Editing a minibinder against N-acetylmuramoyl-L-alanine amidase

The starting design is an 87-residue minibinder that rests its first helix and second strand against an N-acetylmuramoyl-L-alanine amidase from Alphaproteobacteria. Every structure and binding effect here is a computer prediction, not a measurement.

Target sequence: MQFNTSYASSNYNDRPCDITHIVLHYTDLPTAADSIAILCDVKRQVSAHYLIDYDGSIYNLVPDEKRAWHAGVSTWQGRDNVNDYSIGIEIQNKGTLVTPVEPYAIEQMNALVKLLKYLTMLHNIQPHNIIGHSDVAPGRKIDPGEHFDWHWLKEKGFGKCLI

Starting binder: MLRYKVIFTYGNGKEKITGELKVKTNELTEEIVIELFELMIEFNVPEDEKRFKIYGLDFGKDHVVLEAVNKDTDPPAYARLELIRQN

Backbone model:
């Protein structure tokens, strides 16, 4: 499925270093349209490179080589400013808005695996350097949540659980 | 580690995407090249234009060229993936 590039965020700046990591998020919003509106709103000062909708459609909102504003105040393995060296992927999911938690659709997870394979090959990202927002902002962020199946992702060859 | 510049073109050169591939020495394979090509097609080529068949794979140690054609159009559409060793 071709990337949807119909929406572009201006919420980015230049990277000071190479891309080495991917950070997974959930949107915590009802729809992809709501999420795109926020991620592209110049006043909100947040963005991500990709959004994966419920049906597995992938939006590319920020060019990979640009620094998107997705991780906030962040540290990973002693290194700050995770936005500097990471690609941010938002997965459309209602997150904390609903009880019980909304599971991730299989279409989204299959699209994620294809996207991860593409990005890790194209940017030479180590497969174990795919991590969650909660990993880089512990105590502050909880996404992609306990309902994100890191072990399933490991079986596909990706994610922090590889090590 | 060997570093390769990645150059993907389709639409007779009108569309160009670049990247970098790193592999351990002697671990670049035809299967890796074909897999990368298929992913480049998947994400960057319109759905109705994705029927490329590989007709050439020149697998040199410093320069890899994969070429493919889609004959569903008139004139045929071409796609090309190049890997150019950097080190």
């Amino acid at each position: 499925m071709q990337f949807n590039t119909s929406y572009a965020s201006s919420n980015y700046n230049d990277r000071p270093c190479d891309i080495t990591h991917i950070v997974l998020h959930y949107t915590d919003l009802p729809t992809a349209a709501d999420s795109i509106a926020i991620l592209c709103d110049v006043k909100r000062q947040v963005s991500a490179h990709y959004l994966i909708d419920y049906d597995g459609s992938i939006y590319n909102l920020v060019p990979d080589e640009k620094r998107a504003w997705h991780a906030g105040v962040s540290t990973w393995q002693g290194r700050d400013n995770v936005n500097d060296y990471s690609i941010g992927i938002e997965i459309q999911n209602k997150g904390t808005l609903v009880t019980p938690v909304e599971p991730y659709a299989i279409e989204q997870m299959n699209a994620l695996v294809k996207l991860l394979k593409y990005l890790t090959m194209l940017h030479n990202i180590q497969p174990h350097n795919i991590i969650g927002h909660s990993d880089v902002a512990p105590g502050r962020k909880i996404d992609p949540g306990e309902h994100f199946d890191w072990h399933w992702l490991k079986e596909k060859g990706f994610g922090k659980c590889l090590i | 580690m060997l570093r390769y510049k990645v150059i993907f073109t389709y639409g007779n050169g009108k569309e160009k995407i670049t990247g970098e591939l790193k592999v351990k020495t002697n671990e670049l394979t035809e299967e890796i090249v074909i897999e990368l090509f298929e992913l480049m097609i998947e994400f960057n080529v319109p759905e109705d234009e994705k029927r490329f068949k590989i007709y050439g794979l020149d697998f040199g140690k410093d320069h890899v060229v994969l070429e493919a054609v889609n004959k569903d159009t008139d004139p045929p559409a071409y796609a090309r993936l190049e890997l150019i060793r950097q080190n």

On the binder's helix, Phe43 nestles among several target side chains, while Glu35, Leu36, Leu39 and Met40 lie along a target helix bearing Lys117, Tyr118 and Met121. Binder Glu42 and Pro46 meet the target's N-terminus. On the strand, Glu20 makes a backbone hydrogen bond with target Leu122, and Lys22 leans on target Asn124. Each mutant is made by editing the incumbent, the best binder so far, and is compared with it.

1. Q: Leu36, on the helix, rests against target Met121. What does arginine in place of Leu36 do? A: The mutant ranks far worse and is dropped. No reliable bound arrangement emerges, plausibly because a charged group suits this greasy patch poorly.

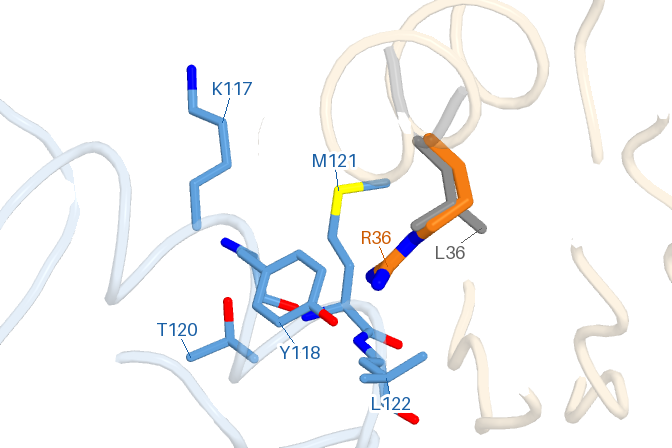
Arginine (orange) in place of Leu36 (gray), overlaid on the earlier pose, with target residues including Tyr118, Met121 and Leu122 in blue. In every panel, a dashed line is a polar contact in that particular model; the text follows the consensus of the predictions, so the two can differ.

2. Q: Phe43, on the helix, contacts target Phe3, Ile58, Lys114, Leu115 and Tyr118, and shares a backbone hydrogen bond with that Phe3. How does valine in place of Phe43 fare? A: Predicted binding is far weaker, so phenylalanine stays. The binder cannot be placed with confidence; valine is probably too small to fill the ring's space.

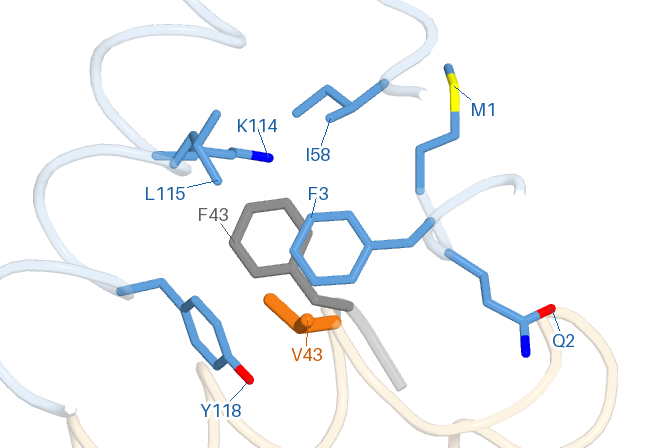
Valine in place of Phe43, overlaid on the earlier pose, with target Phe3, Ile58, Leu115 and Tyr118.

3. Q: On the helix, Leu39 lies against target Lys117 and Tyr118, and Asn44 hydrogen-bonds to that tyrosine. What about glutamate in place of Leu39 with aspartate in place of Asn44? A: The pair brings a large predicted loss and is discarded. The docking becomes uncertain. Burying carboxylates may be costly, but neither edit can be blamed alone.

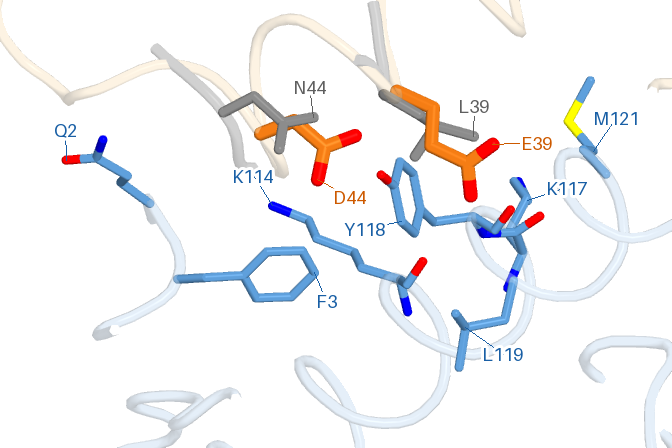
Glutamate in place of Leu39 and aspartate in place of Asn44, overlaid on the earlier pose, with target Phe3, Lys117 and Tyr118.

4. Q: Leu39 meets target Lys117 and Tyr118, while Pro46, in a loop, meets target Gln2. What follows from tryptophan in place of Leu39 with glutamine in place of Pro46? A: This mutant ranks worse, and the incumbent stands. It has no dependable pose; crowding by tryptophan or a looser loop could be responsible.

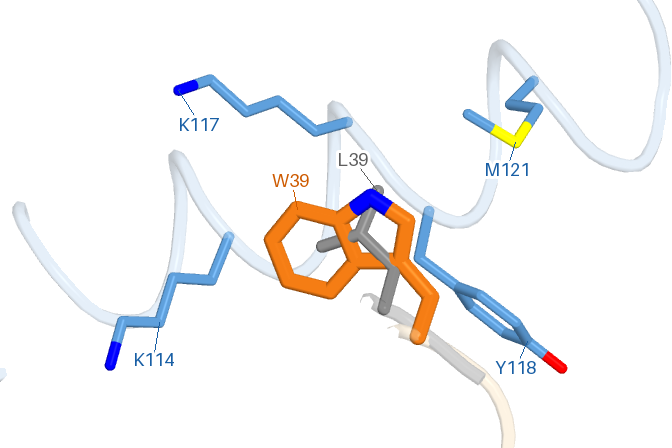
Tryptophan in place of Leu39, with target Lys114, Lys117, Tyr118 and Met121.

5. Q: Leu21, on the strand, grazes target Met121. What does tryptophan in place of Leu21 do? A: Predicted binding is about the same, and the edit is not kept. The ring settles against target Met121, and binder Asn44 gains a backbone hydrogen bond to target Gln2, yet these added contacts bring no evident benefit.

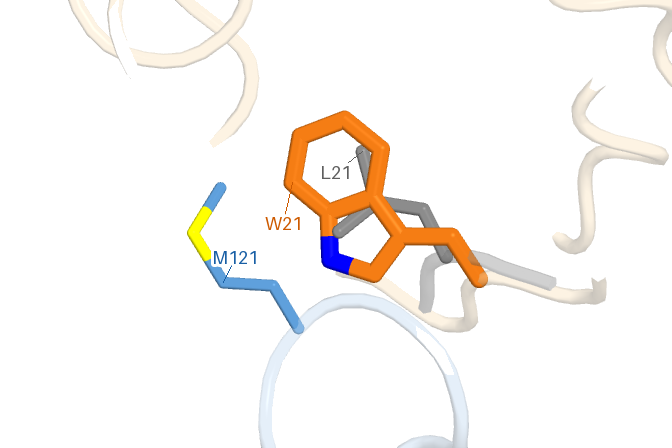
Tryptophan in place of Leu21, with target Met121.

6. Q: Ile32, on the helix, also grazes target Met121. How does phenylalanine in place of Ile32 fare? A: It ranks far better and becomes the incumbent. Phe32 presses against the methionine, and the favorable pairing of an aromatic ring with a sulfur-bearing side chain may explain the gain. Elsewhere, binder Met1 and Leu21 now meet target Asn124 and Leu122 respectively, and binder Arg3 forms a salt bridge with target Asp18. Binder Glu20 loses its backbone bond, while Leu36 and Met40 lose contact with target Met121 and Tyr118 respectively.

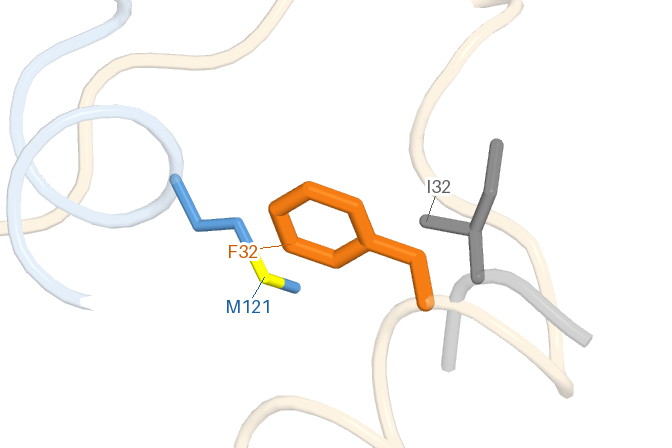
Phenylalanine in place of Ile32, with target Met121.

7. Q: Glu47, in a loop, has no lasting contact with the target. What about aspartate in place of Glu47? A: The ranking hardly moves, so glutamate stays. Aspartate only brushes target Met1 and Gln2, and keeping the same charge at the periphery probably alters little.

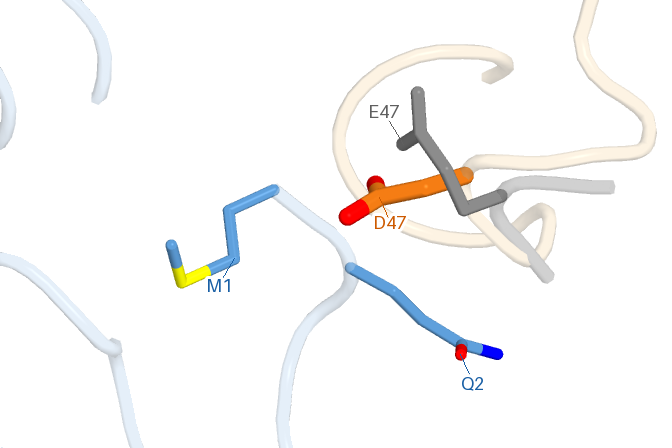
Aspartate in place of Glu47, with target Met1 and Gln2.

8. Q: With binder Phe32 present, Leu36 rests on target Tyr118 and Leu122. What does arginine in place of Leu36 do in this setting? A: It is predicted to impair binding severely and is rejected. The binder shifts, putting arginine against target Met121 and the like-charged Lys117. Binder Val6 and Glu20 pick up contacts, but those recently gained by binder Met1, Arg3 and Leu21 vanish. Both arginine mutants suggest that this position prefers a nonpolar side chain.

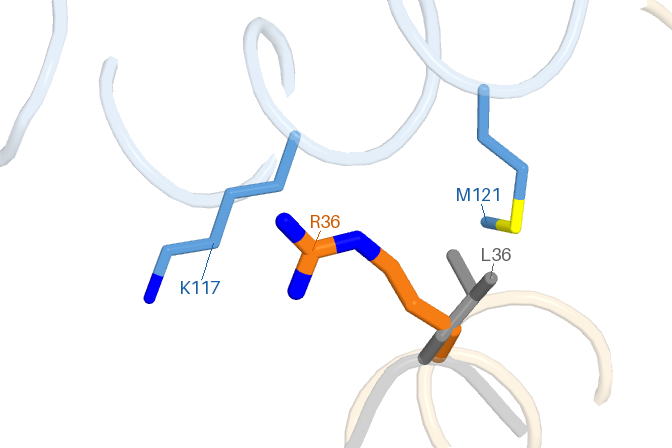
Arginine in place of Leu36, with the earlier binder overlaid and target Lys117 and Met121 shown.

9. Q: Glu35, on the helix, touches target Lys117 and Met121 and forms a salt bridge with the lysine. How does tyrosine in place of Glu35 fare? A: The predicted loss is large, and glutamate remains. No trustworthy pose is found, perhaps because the charge is gone or the ring fits poorly.

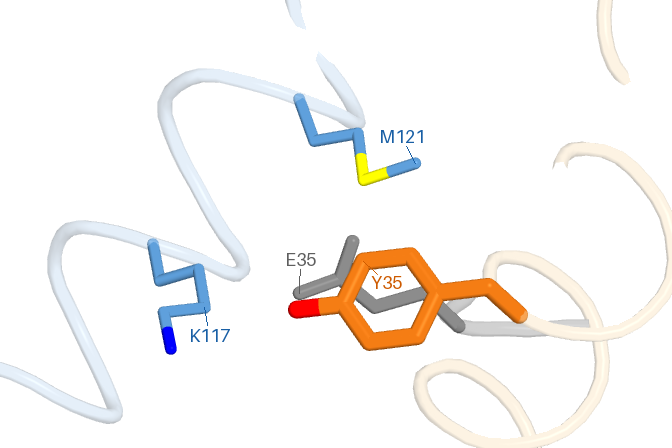
Tyrosine in place of Glu35, with target Lys117 and Met121.

10. Q: Glu27, in a loop, just reaches target Asn124. What follows from asparagine in place of Glu27? A: The mutant ranks about level and is set aside. Asparagine makes no persistent contact, suggesting that the original touch contributes little.

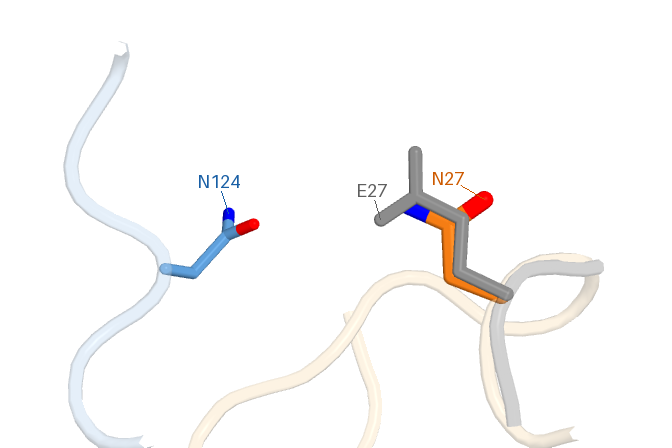
Asparagine in place of Glu27, with target Asn124.

11. Q: Gly19, on the strand, has no regular partner on the target. What does glutamate in place of Gly19 do? A: It is predicted to improve binding and is carried forward. Glu19 lies against target Leu122, and that added packing may outweigh the like charge of nearby target Asp64. Binder Glu42 loses a backbone bond with target Gln2, and binder Pro46 loses contact with the same residue.

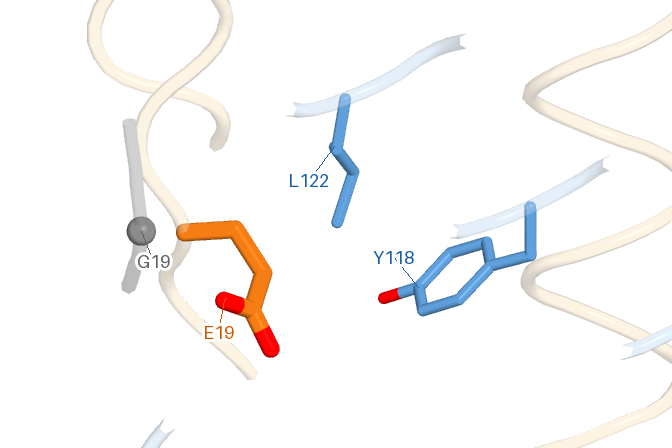
Glutamate in place of Gly19, with target Tyr118 and Leu122.

12. Q: Asn44, on the helix, now makes a backbone hydrogen bond to target Gln2, while Arg51, in a loop, has no stable target contact. What about histidine in place of Asn44 with aspartate in place of Arg51? A: Predicted binding is stronger, and both edits join the incumbent. His44 keeps the backbone bond, rests on target Phe3 and hydrogen-bonds to target Tyr118. Binder Met40 and Pro46 regain their starting contacts. Asp51 has no steady partner, so histidine's polar ring is the more visible explanation, but neither edit is tested alone.

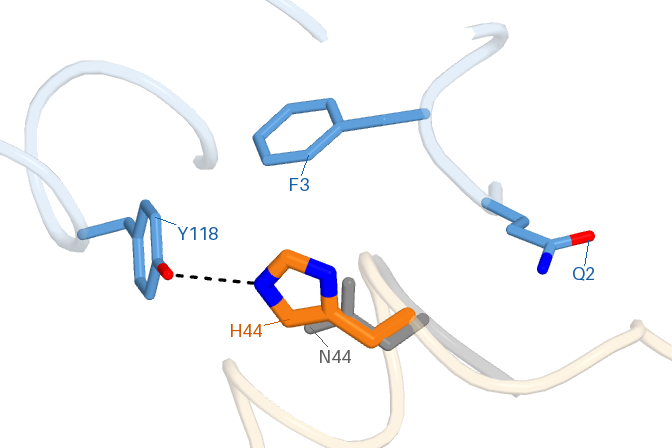
Histidine in place of Asn44, with target Gln2, Phe3 and Tyr118.

13. Q: Lys22, on the strand, forms a salt bridge with target Asp18, hydrogen-bonds to the backbones of target Ile19, Leu122 and Asn124, and lies against target His123 and Asn124. Loop residue Glu47 skims target Met1. How does leucine in place of Lys22 with alanine in place of Glu47 fare? A: It is predicted to bind far worse and is dropped. Leu22 only brushes target Leu122 and His123, Ala47 has no steady contact, and binder Val23 replaces Glu19 against target Leu122. Losing lysine's polar network is the likelier cause, though the edits are not separated.

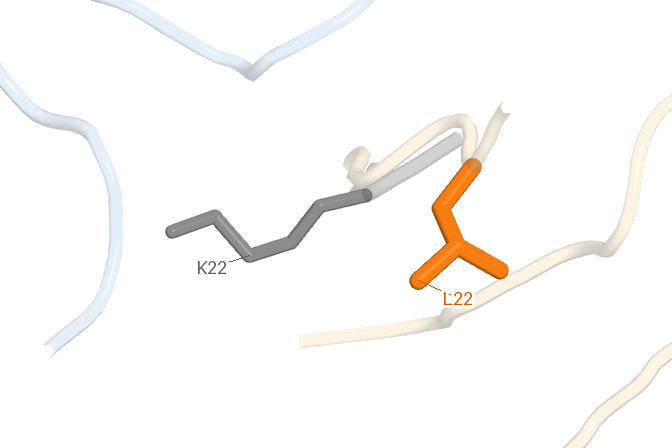
Leucine in place of Lys22, with the earlier binder overlaid.

14. Q: Leu21 on the strand contacts target Leu122, and Leu36 on the helix contacts target Tyr118. What follows from tyrosine in place of each? A: The mutant ranks far worse, so both leucines stay. Tyr21 scarcely reaches those two target residues, while Tyr36 meets target Leu122. Along the binder's strand, Lys24 takes over Lys22's salt bridge, and Val23 takes over Glu19's packing. One or both of the larger, more polar rings may disturb the strand's seating.

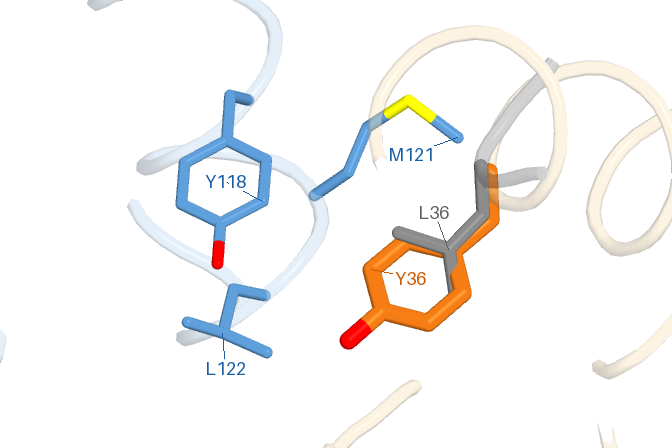
Tyrosine in place of Leu36, with target Tyr118, Met121 and Leu122.

15. Q: Ile17, on the strand, makes no sustained target contact. What does valine in place of Ile17 do? A: Predicted binding is essentially unchanged, as is the incumbent. Valine also lacks a partner, so the missing carbon probably matters little.

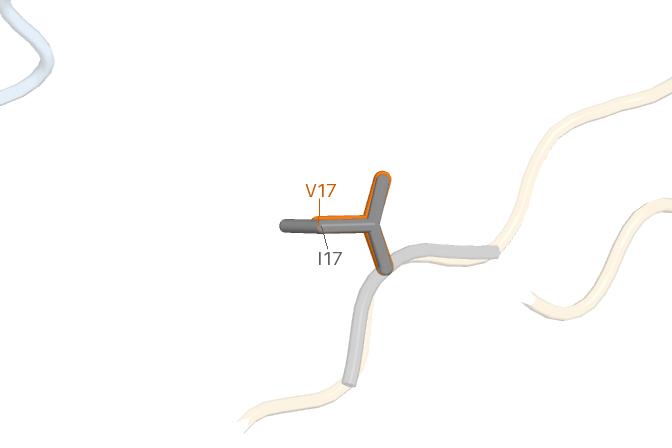
Valine in place of Ile17.

16. Q: On the strand, Glu20 lightly touches target Leu122 and His123, and Val23 has no consistent contact. What about lysine in place of Glu20 with threonine in place of Val23? A: The pair ranks about the same and is not adopted. Lys20 keeps the faint contacts and Thr23 grazes target Asn124, suggesting that both side chains are marginal to the interface.

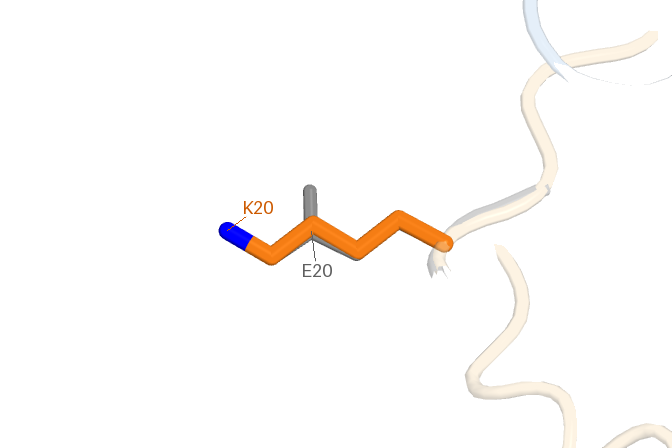
Lysine in place of Glu20.

17. Q: Leu21 on the strand rests on target Leu122, and Glu35 on the helix on target Met121. How does glutamate in place of Leu21 with aspartate in place of Glu35 fare? A: A large predicted loss leaves the incumbent standing. Both positions keep their partners, and Glu21 adds a hydrogen bond to target Tyr118. However, binder Glu19 loses its packing and Lys22 its salt bridge, as Val23 and Lys24 take over. A charge beside the nonpolar patch may displace the strand, although the shorter Asp35 could also contribute.

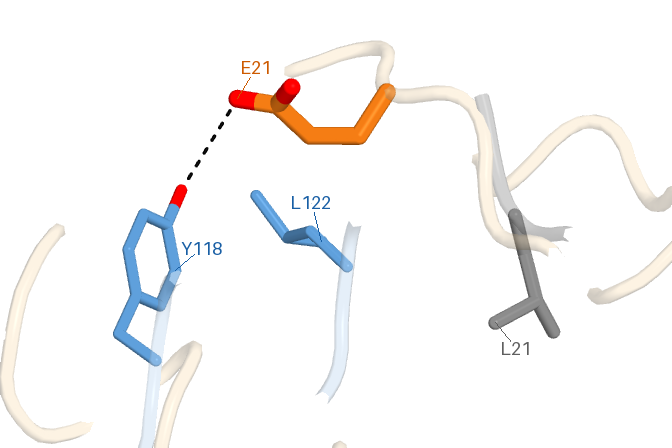
Glutamate in place of Leu21, with the earlier binder overlaid and target Tyr118 and Leu122 shown.

18. Q: Asp74, in a loop, has no steady partner on the target. What does lysine in place of Asp74 do? A: There is no appreciable predicted change, and aspartate stays. Lysine finds no partner either, which probably explains why the charge reversal is tolerated.

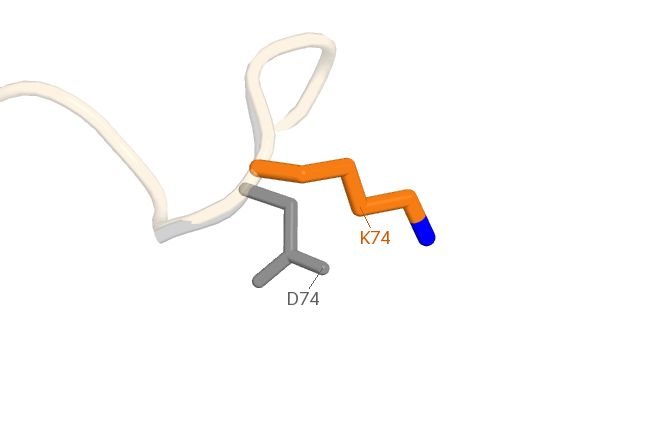
Lysine in place of Asp74.

The best design overall carries glutamate in place of Gly19, phenylalanine in place of Ile32, histidine in place of Asn44 and aspartate in place of Arg51. It ranks far better than the start, and its interface is predicted with confidence.

Final binder: MLRYKVIFTYGNGKEKITEELKVKTNELTEEFVIELFELMIEFHVPEDEKDFKIYGLDFGKDHVVLEAVNKDTDPPAYARLELIRQN

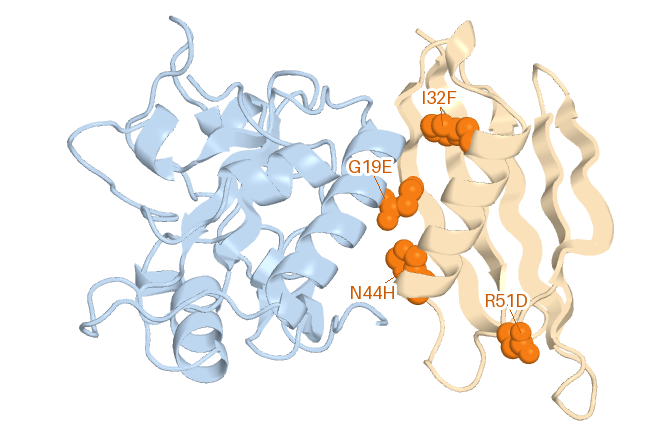
The final complex, with the target pale blue, the binder pale orange and side chains that differ from the start as orange spheres.

The predictions favor a binder that covers the target's nonpolar surface with well-fitted side chains: phenylalanine at 43 among target Phe3, Ile58 and Leu115, phenylalanine at 32 against target Met121, and leucines at 21, 36 and 39 around target Tyr118 and Leu122. At the edges, they favor glutamate at binder positions 19 and 35 and, on the evidence of paired edits, lysine at 22 facing target Asp18 and histidine at 44 beside target Phe3 and Tyr118.

They argue against shrinking binder Phe43 to valine, putting arginine at 36 or putting tyrosine at 35. Less certainly, because the edits come in pairs, they disfavor removing binder Lys22, placing acids at 21, 39 or 44, and adding bulky rings at 36 or 39.